# Editing a nanobody against a Bacteroidota cytochrome c

The nanobody covers a patch of this cytochrome c where a short helical stretch meets neighbouring loops. The surface mixes nonpolar side chains, including proline, valine and leucine, with exposed backbone groups and a positively charged arginine.

Target sequence: MKKVVVIFLVLSTYCAVAQTPKVLDGKGVYTQYCLPCHQEDGTGVPNLNPPLRKSDWVNGDRNRLIKVILEGLDEEIEVNGETYNRVMAAHSFLTDKQVADVLTYIRSNFGNTSDAIKEEEVKALRKKKP

Starting nanobody: QVQLVESGGGMVQPGGSLRLSCAASGFTISKGDSHWVRRAPGKGPEWVSTIKDKGGKTSYADSVEGRFTISRDNAKNTLYLQMNSLKPEDTALYYCAKDVELPYGPMQLYWGQGTQVTVSS

The two are predicted to dock like this:
């Protein structure tokens, strides 16, 4: 009998499912996805990437801020009186908790003192669940 | 695997010229916007110039407009900054920065290591 079925070994990928990567907290999400543009100190790059430090957007409308993370930004805006017209990509792949945690981190750091963003607020505004 | 390497910096007298290069590997230089950003001693980052992916439109900070020219050579996968009429105020570490689309994530900004430009009499 020469018909040995060798194909069944390809379907036995036993690893990866049991080894979930460490869940990022708010600072971790910032470091991985926000810091390259907004910098370690939240100052951004003047005339290129807006500041998060003492930002009227960060401390302003909560729903607008959540939507910027979920949907991105592709329009001219004014931050602390300065105009920015740079595309910010959507981060809709982040969980509701991760969005809430990174926004809470931003709103309590960089000279900001705004209150936390709750996971439920993000859930209410997300159009498509991840 | 994405890598940006700046070169072409050095010392020059006021009024001189330099051309900076930024060699890209692991992606195509023409996809996504490309930027030059500089850091003067003891100062934060200052945007210098952008060349856009679509249409290749260029823009410059007021402090360098008319003196600096950003360009790219797609065949060499390289970004350039031609700097003319250099002033002592242009002394800085110059970085190229590149918007790169990741396969399973958002567009991110990648930075080179920088090349030093020193303008002194």
């Amino acid at each position: 009998m020469k018909k040995v079925v060798v194909i069944f070994l390809v379907l036995s990928t036993y690893c990866a499912v049991a080894q979930t990567p460490k869940v990022l907290d708010g600072k971790g999400v910032y470091t991985q996805y926000c810091l390259p543009c907004h910098q370690e100190d939240g100052t951004g790059v003047p005339n290129l990437n807006p500041p998060l430090r003492k930002s009227d957007w960060v401390n302003g409308d909560r729903n607008r801020l959540i939507k910027v993370i979920l949907e991105g930004l592709d329009e001219e805006i004014e931050v602390n009186g300065e105009t920015y017209n740079r595309v910010m990509a959507a981060h809709s792949f982040l969980t509701d908790k991760q969005v809430a945690d990174v926004l809470t981190y931003i709103r309590s750091n960089f000279g900001n003192t705004s209150d936390a963003i709750k996971e439920e607020e993000v859930k209410a505004l997300r159009k498509k669940k991840p | 695997q994405v890598q940006l390497v700046e070169s072409g910096g050095g010392m020059v007298q006021p009024g001189g010229s330099l051309r900076l290069s930024c060699a890209a590997s692991g992606f195509t230089i023409s996809k996504g916007d490309s930027h030059w950003v500089r850091r003067a001693p003891g100062k934060g980052p200052e945007w210098v110039s952008t060349i856009k992916d679509k249409g290749g439109k260029t823009s410059y900070a007021d402090s360098v407009e008319g003196r600096f020219t950003i360009s790219r050579d797609n065949a060499k996968n390289t970004l350039y900054l031609q700097m003319n009429s250099l002033k002592p105020e242009d002394t800085a570490l110059y970085y190229c920065a590149k918007d790169v689309e990741l396969p399973y994530g958002p567009m991110q900004l990648y930075w080179g290591q920088g090349t030093q430009v020193t303008v002194s009499s």

All structures and outcomes described here are computed predictions, and none has been verified by measurement. Residues are numbered sequentially along each chain, without an antibody numbering scheme.

In the starting design, the binder's framework does much of the packing. Its V37, P45 and W111 rest against target V45, and its W47 covers target N47 and L48. Binder R39 hydrogen bonds to target Q39, and binder W111 to the backbone of target P36. From CDR1, H35 lies against target L48 and hydrogen bonds to target R86.

In the binder's CDR3, D99 forms a salt bridge with that same arginine, P106 meets target H91 and F93, Q108 hydrogen bonds to the backbone of target Q32, and L109 covers target P36 and C37. Each variant is made from and compared with the best design so far, called the template.

## Variant 1: H35→Y + M107→I + L109→F

Computed binding is essentially unchanged, so the starting design remains the template. Tyrosine 35 keeps the histidine's contact with target L48 and its hydrogen bond to target R86, and both new aromatic rings lean on that arginine. Phenylalanine 109 still covers target P36 and C37, while isoleucine 107, like methionine, only grazes target A89. Binder P106 loses its contact with target H91. Gains and losses may cancel, or each edit may simply matter little.

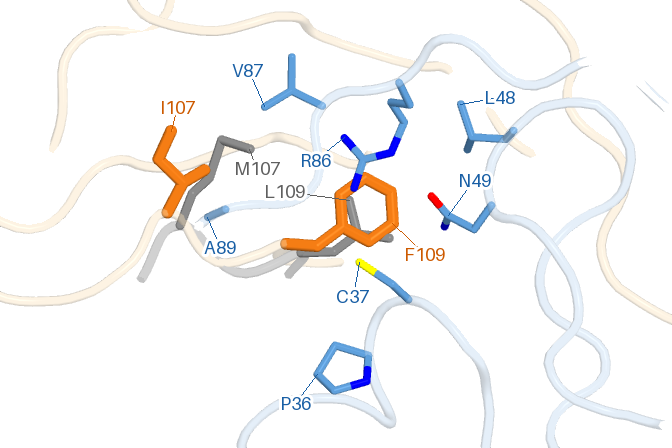
L109→F and M107→I, with old side chains in gray, new ones in orange, and target residues including P36, C37, R86 and A89 in blue. Throughout, dashed lines are the polar contacts of just the one model drawn; the text counts only contacts that most of the models share.

## Variant 2: L109→M

This edit is predicted to stabilize the complex. Leucine at this CDR3 position touches target P36 and C37, whereas methionine rests only on C37, so added contact does not explain the gain. One possibility is that the flexible, unbranched chain fits against the helix with less strain. M109 enters the template.

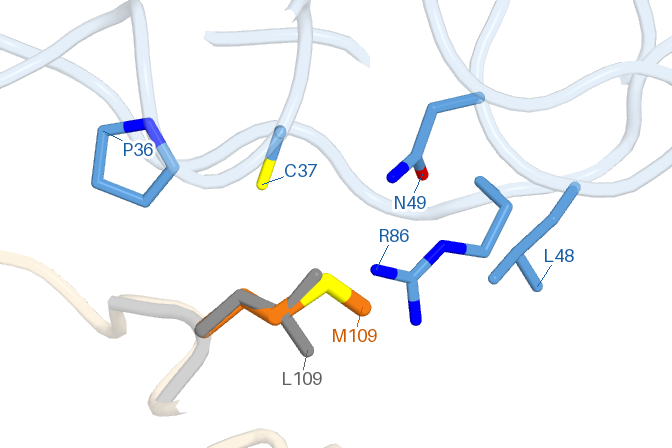
L109→M beside target P36, C37, L48, N49 and R86.

## Variant 3: H35→T + D99→S + M109→F

The variant ranks far worse and is discarded. It has no reliable predicted placement, so its new contacts are unknown. In the template, binder H35 and D99 both engage target R86, and shortening them while removing the negative charge plausibly lets the arginine go. Phenylalanine 109 is tolerated in variant 1, which points toward the other edits without isolating either.

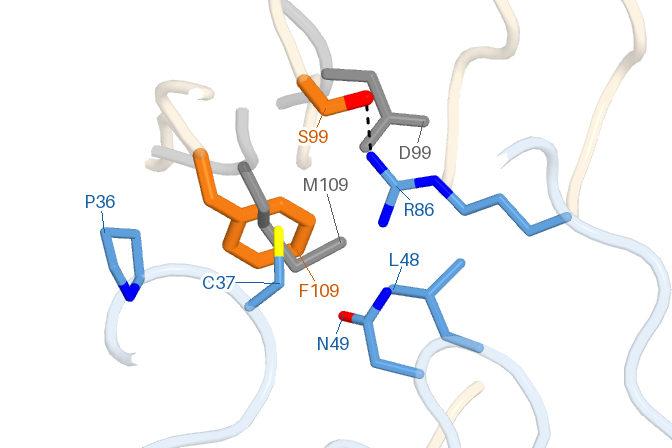
M109→F and D99→S, with target P36, C37 and R86 among the residues drawn.

## Variant 4: M107→I + Q108→S + M109→V

The predicted effect is strongly negative, and the template is kept. No trustworthy binding geometry emerges. The original CDR3 stretch brushes target V87 and A89, bonds to the backbone of target Q32 and rests on target C37. Serine and valine may be too short to reach the helix, and the beta-branched isoleucine and valine could also restrict the loop's shape.

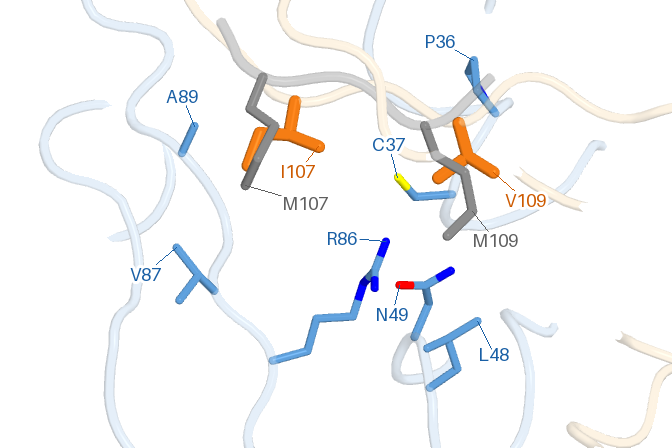
M109→V and M107→I near target P36, C37, V87 and A89.

## Variant 5: K52→R + P106→G + M109→L

Computed binding goes down sharply, so none of these edits is retained. Binder P106 lies against target H91 and F93, but glycine only skims target A89. The nanobody shifts, and binder R39 and Q108 lose their hydrogen bonds to target Q39 and Q32. Leucine 109 still meets target C37, while CDR2 position 52 has no lasting contact before or after. Losing proline's packing and rigidity is a plausible cause, compounded by undoing the gain from variant 2.

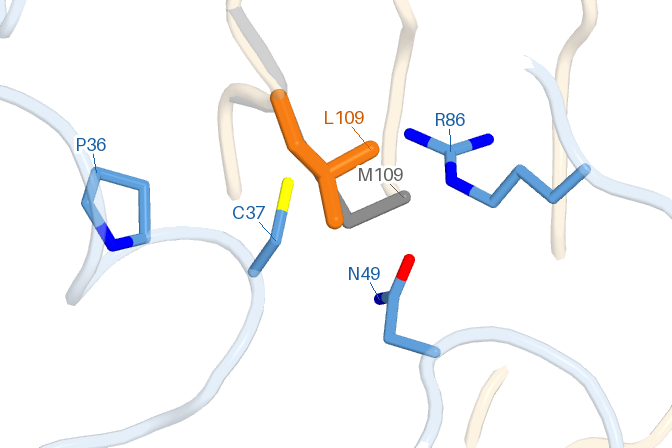
M109→L near target P36, C37, N49 and R86, with the old binder overlaid on the new pose.

## Variant 6: T28→A + G55→S + M109→L

These edits are expected to hurt. Binder positions 28 in CDR1 and 55 in CDR2 make no persistent contact in either form. Leucine 109 regains target P36 alongside C37, yet that extra contact again accompanies a poorer result. The reversal of variant 2 could account for the decline, though the other edits may contribute. The template keeps M109.

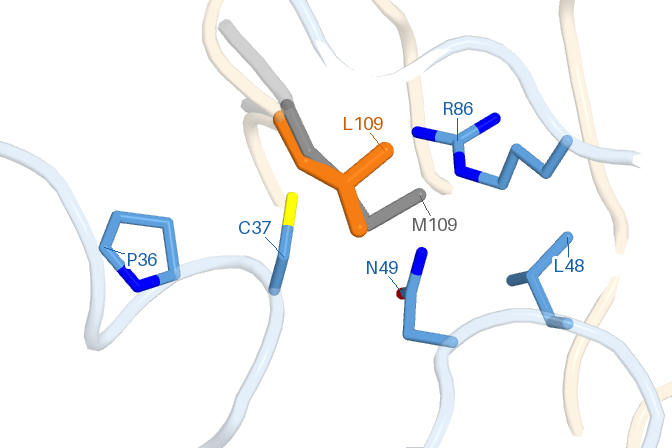
M109→L alongside target P36, C37, L48, N49 and R86.

## Variant 7: D99→W

Tryptophan is predicted to destabilize the complex severely and is not adopted. It removes the aspartate that pairs with target R86, and the nanobody can no longer be placed with confidence. The lost charge, the bulk of the fused rings, or both could be responsible.

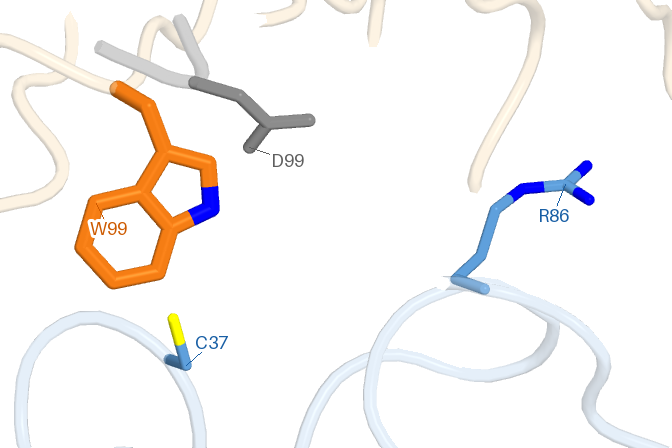
D99→W with target C37 and R86.

## Variant 8: T50→V

This variant ranks worse, leaving T50 in the template. The CDR2 threonine lightly touches target L48, while valine has no consistent target contact. So faint a contact explains little. Because the two side chains are similar in size, the hydroxyl may matter for local structure within the binder.

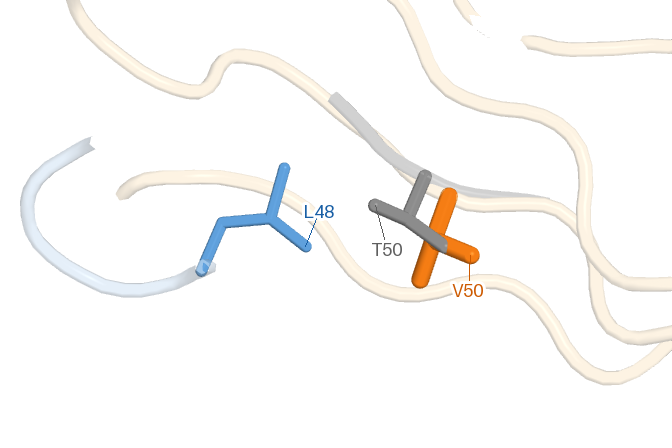
T50→V and target L48.

## Variant 9: K31→D + E101→K + M107→E

The predicted effect is neutral, and the template stands. The charge reversals at binder positions 31 in CDR1 and 101 in CDR3 involve no stable target contact. Glutamate 107 grazes target A89, where methionine grazes both V87 and A89. These positions seem peripheral enough in this template to accept new charges, at least together.

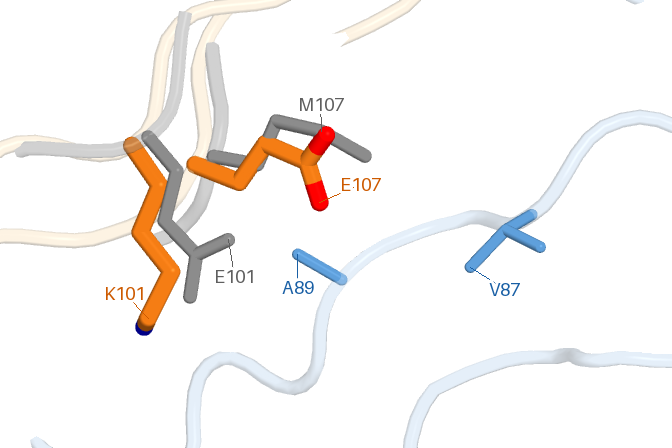
M107→E and E101→K, shown with target V87 and A89.

## Variant 10: D99→Y

Computed binding goes up, and Y99 joins the template. The salt bridge to target R86 gives way to a hydrogen bond with the backbone of target A89. Binder M107 now settles against A89 too, and binder Q108 against target P36, although binder H35 and R39 lose their hydrogen bonds to target R86 and Q39.

A backbone hydrogen bond with closer CDR3 packing apparently outweighs those losses, perhaps because surface charges are already well solvated by water. This also suggests that tryptophan's problem in variant 7 is its shape or hydrogen-bonding geometry, since tyrosine lacks the charge as well.

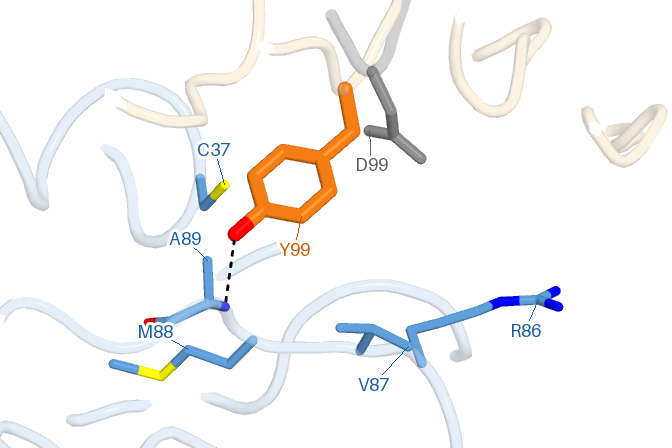
D99→Y among target C37, R86, V87, M88 and A89.

## Variant 11: S30→D + Y104→G + G105→E

The combination is expected to help, and all three edits are carried forward. Neither binder position 30 in CDR1 nor 104 and 105 in CDR3 holds a target contact before or after, and binder V37 loses its packing against target V45. The contacts therefore do not explain the gain. Altered loop preferences or the added negative charge might contribute, but no single edit can be credited.

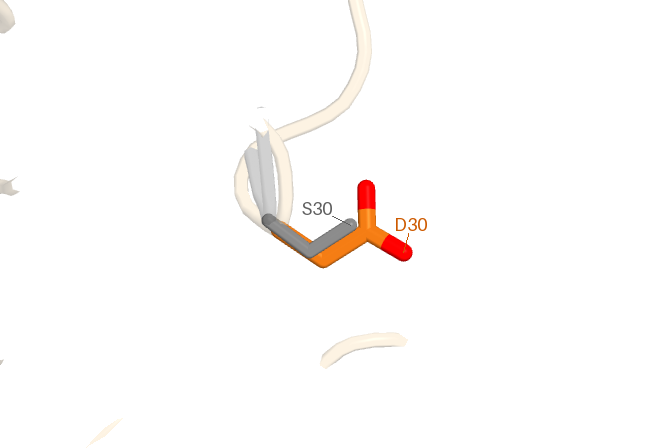
S30→D, with no target residue near enough to be drawn.

## Variant 12: Y99→D + M107→W + M109→H

This set ranks far worse and is dropped. The binder shifts, with aspartate 99 again pairing with target R86 and tryptophan 107 covering target V87 and A89. The template's M109 now touches both target P36 and C37, but histidine moves to target V87, M88 and A89, bonding to the backbone of the last.

Binder H35 and R39 recover their hydrogen bonds. However, binder P106 loses target Y33 and F93, its current partners, and binder Q108 loses its bond to target Q32. Extra contact with the target loop apparently cannot compensate for a weaker hold on the helix.

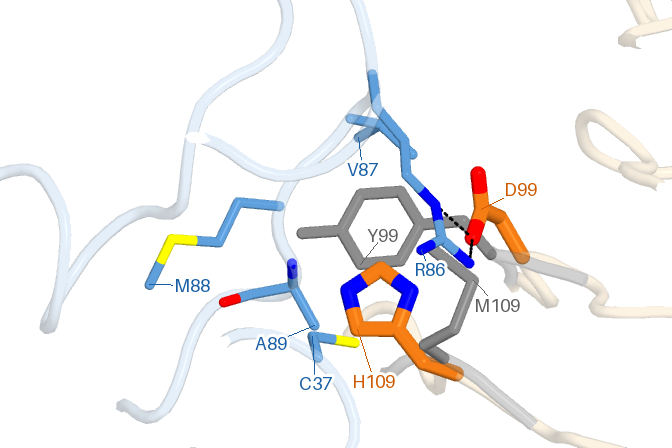
M109→H and Y99→D near target C37 and R86 through A89, with the old binder overlaid on the new pose.

## Variant 13: Y99→D + G104→H + M109→L

Together these edits are predicted to destabilize the complex, so the template is unchanged. Aspartate trades the bond to target A89 for the salt bridge with target R86, and binder P106, M107 and Q108 lose their packing on target Y33, A89 and P36, respectively. Leucine 109 keeps methionine's partners, and position 104 still has none. The decline fits the reversal of two individually favorable edits.

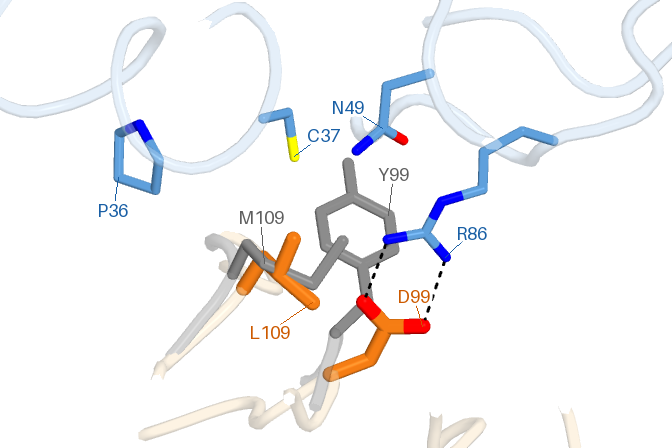
M109→L and Y99→D by target P36, C37, N49 and R86, with the old binder superimposed on the new pose.

## Variant 14: H35→R

Arginine has a strongly negative predicted effect, and H35 stays. The template histidine lies against target L48, while the variant yields no dependable pose. A long, positively charged side chain probably suits this site poorly, with a nonpolar leucine to cover and target R86 nearby.

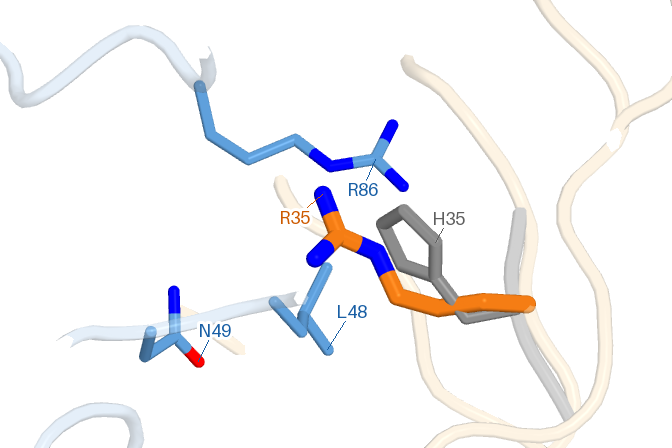
H35→R near target L48, N49 and R86, with the variant placed on the earlier design's pose.

## Variant 15: Q108→T

Computed binding holds about level. The shorter threonine loses the hydrogen bond to target Q32 and only brushes target P36. Meanwhile binder V37 regains target V45, and binder Y99 comes to rest on target C37. The glutamine's bond thus seems dispensable when packing elsewhere can compensate. With no clear gain, the template retains Q108.

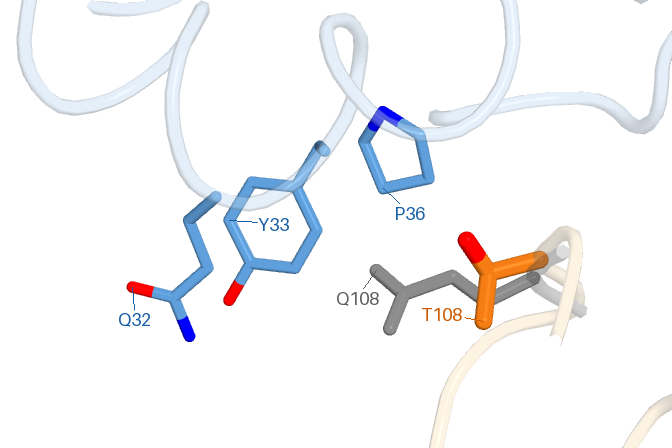
Q108→T next to target Q32, Y33 and P36.

## Variant 16: S34→A + Y99→D + M107→I

The variant ranks worse and is set aside. Aspartate 99 again swaps the backbone bond for the salt bridge with target R86, and isoleucine 107 scarcely reaches target A89, on which methionine packs. CDR1 position 34 has no steady partner in either form. Binder V37 and W111 gain contact with target V45, but apparently too little to offset the looser grip around A89.

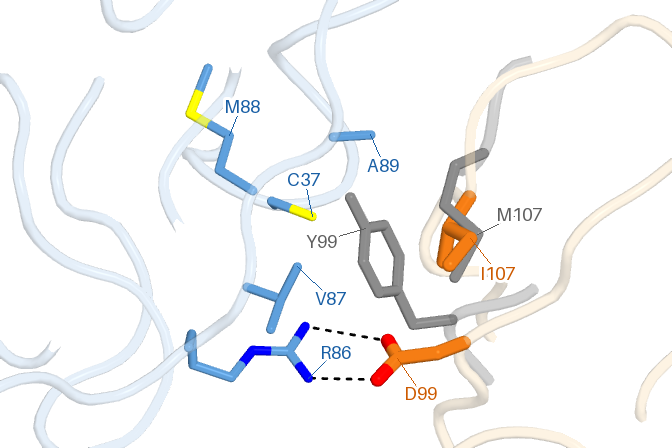
Y99→D and M107→I with target C37 and R86 through A89.

## Variant 17: S59→I + Y99→E + M107→G

These edits are expected to hurt badly, and none is kept. Their new contacts cannot be read because the placement is too uncertain. In the template, binder Y99 and M107 both hold target A89, while CDR2 residue S59 just reaches target R86. Removing the aromatic ring and the methionine side chain together may leave that target loop unsupported, although isoleucine 59 could also contribute.

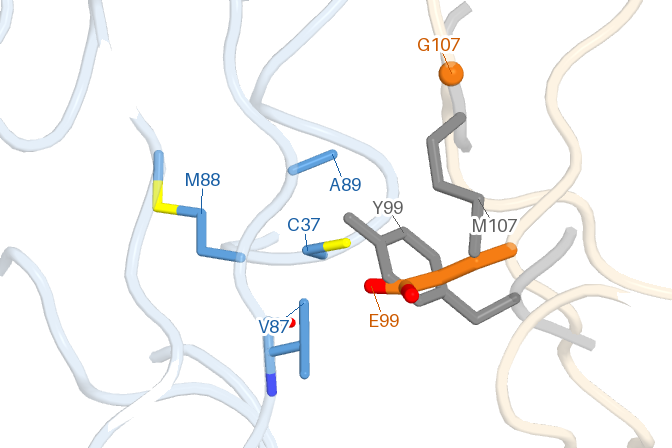
Y99→E and M107→G, shown with target C37, V87, M88 and A89.

## Variant 18: H35→L

Computed binding goes down steeply, so the template keeps histidine. Leucine might seem a natural partner for target L48, which H35 touches, but no convincing pose results. Tyrosine is tolerated here in variant 1, whereas arginine, leucine and the combination containing threonine all fare poorly. The site may need a flat ring with a polar group.

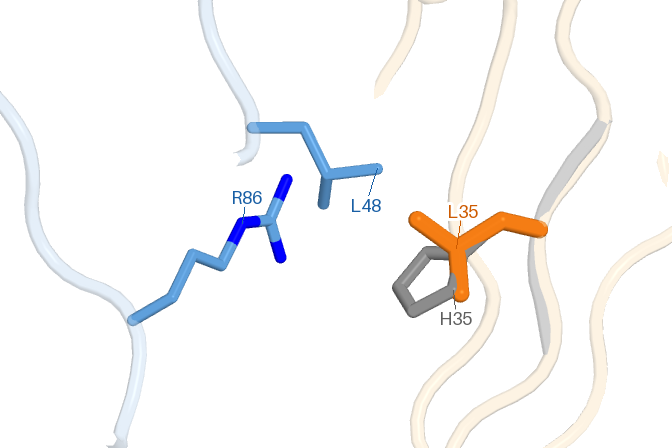
H35→L near target L48 and R86, with the variant placed on the earlier design's pose.

## The final design: S30→D + D99→Y + Y104→G + G105→E + L109→M

The best design is variant 11, which includes the edits from variants 2 and 10. It ranks far better than the start, and its interface is predicted with moderate confidence.

Final nanobody: QVQLVESGGGMVQPGGSLRLSCAASGFTIDKGDSHWVRRAPGKGPEWVSTIKDKGGKTSYADSVEGRFTISRDNAKNTLYLQMNSLKPEDTALYYCAKYVELPGEPMQMYWGQGTQVTVSS

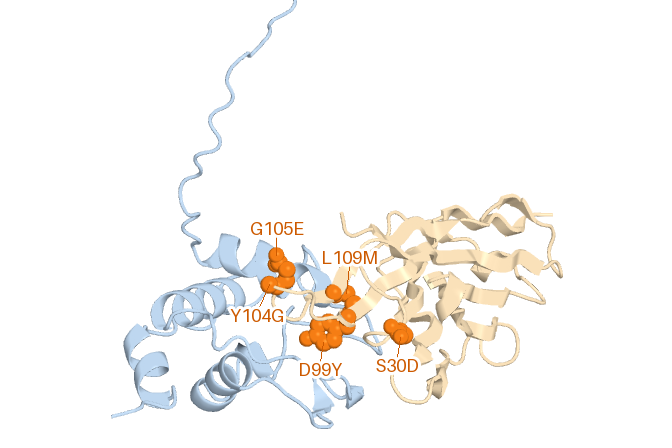
The whole final complex, with the target in pale blue, the binder in pale orange and side chains that differ from the start as orange spheres.

## What this target wants from a binder

The predictions favor a CDR3 that holds both the target helix around P36 and the target loop around A89. Binder position 99 does best with tyrosine, which reaches the A89 backbone, and position 109 with flexible methionine against target P36 and C37. Binder P106 meets target Y33 and F93, and binder M107 covers target A89, though neither is tested alone. Position 108 accepts glutamine or threonine.

Outside CDR3, the predictions favor a polar ring such as histidine at binder position 35, against target L48, and threonine over valine at 50. The unedited framework completes the interface, with P45 on target Q39 and V45, W47 on target N47 and L48, and W111 bonded to the backbone of target P36. Binder D30, G104 and E105 are favored as a group, for reasons the contacts leave open.

The edits to avoid in the binder are arginine or leucine at 35, tryptophan at 99, and combinations that shrink several interface side chains or remove P106. Giving up Y99 to restore the salt bridge with target R86 accompanies lower predicted binding in every variant that does so.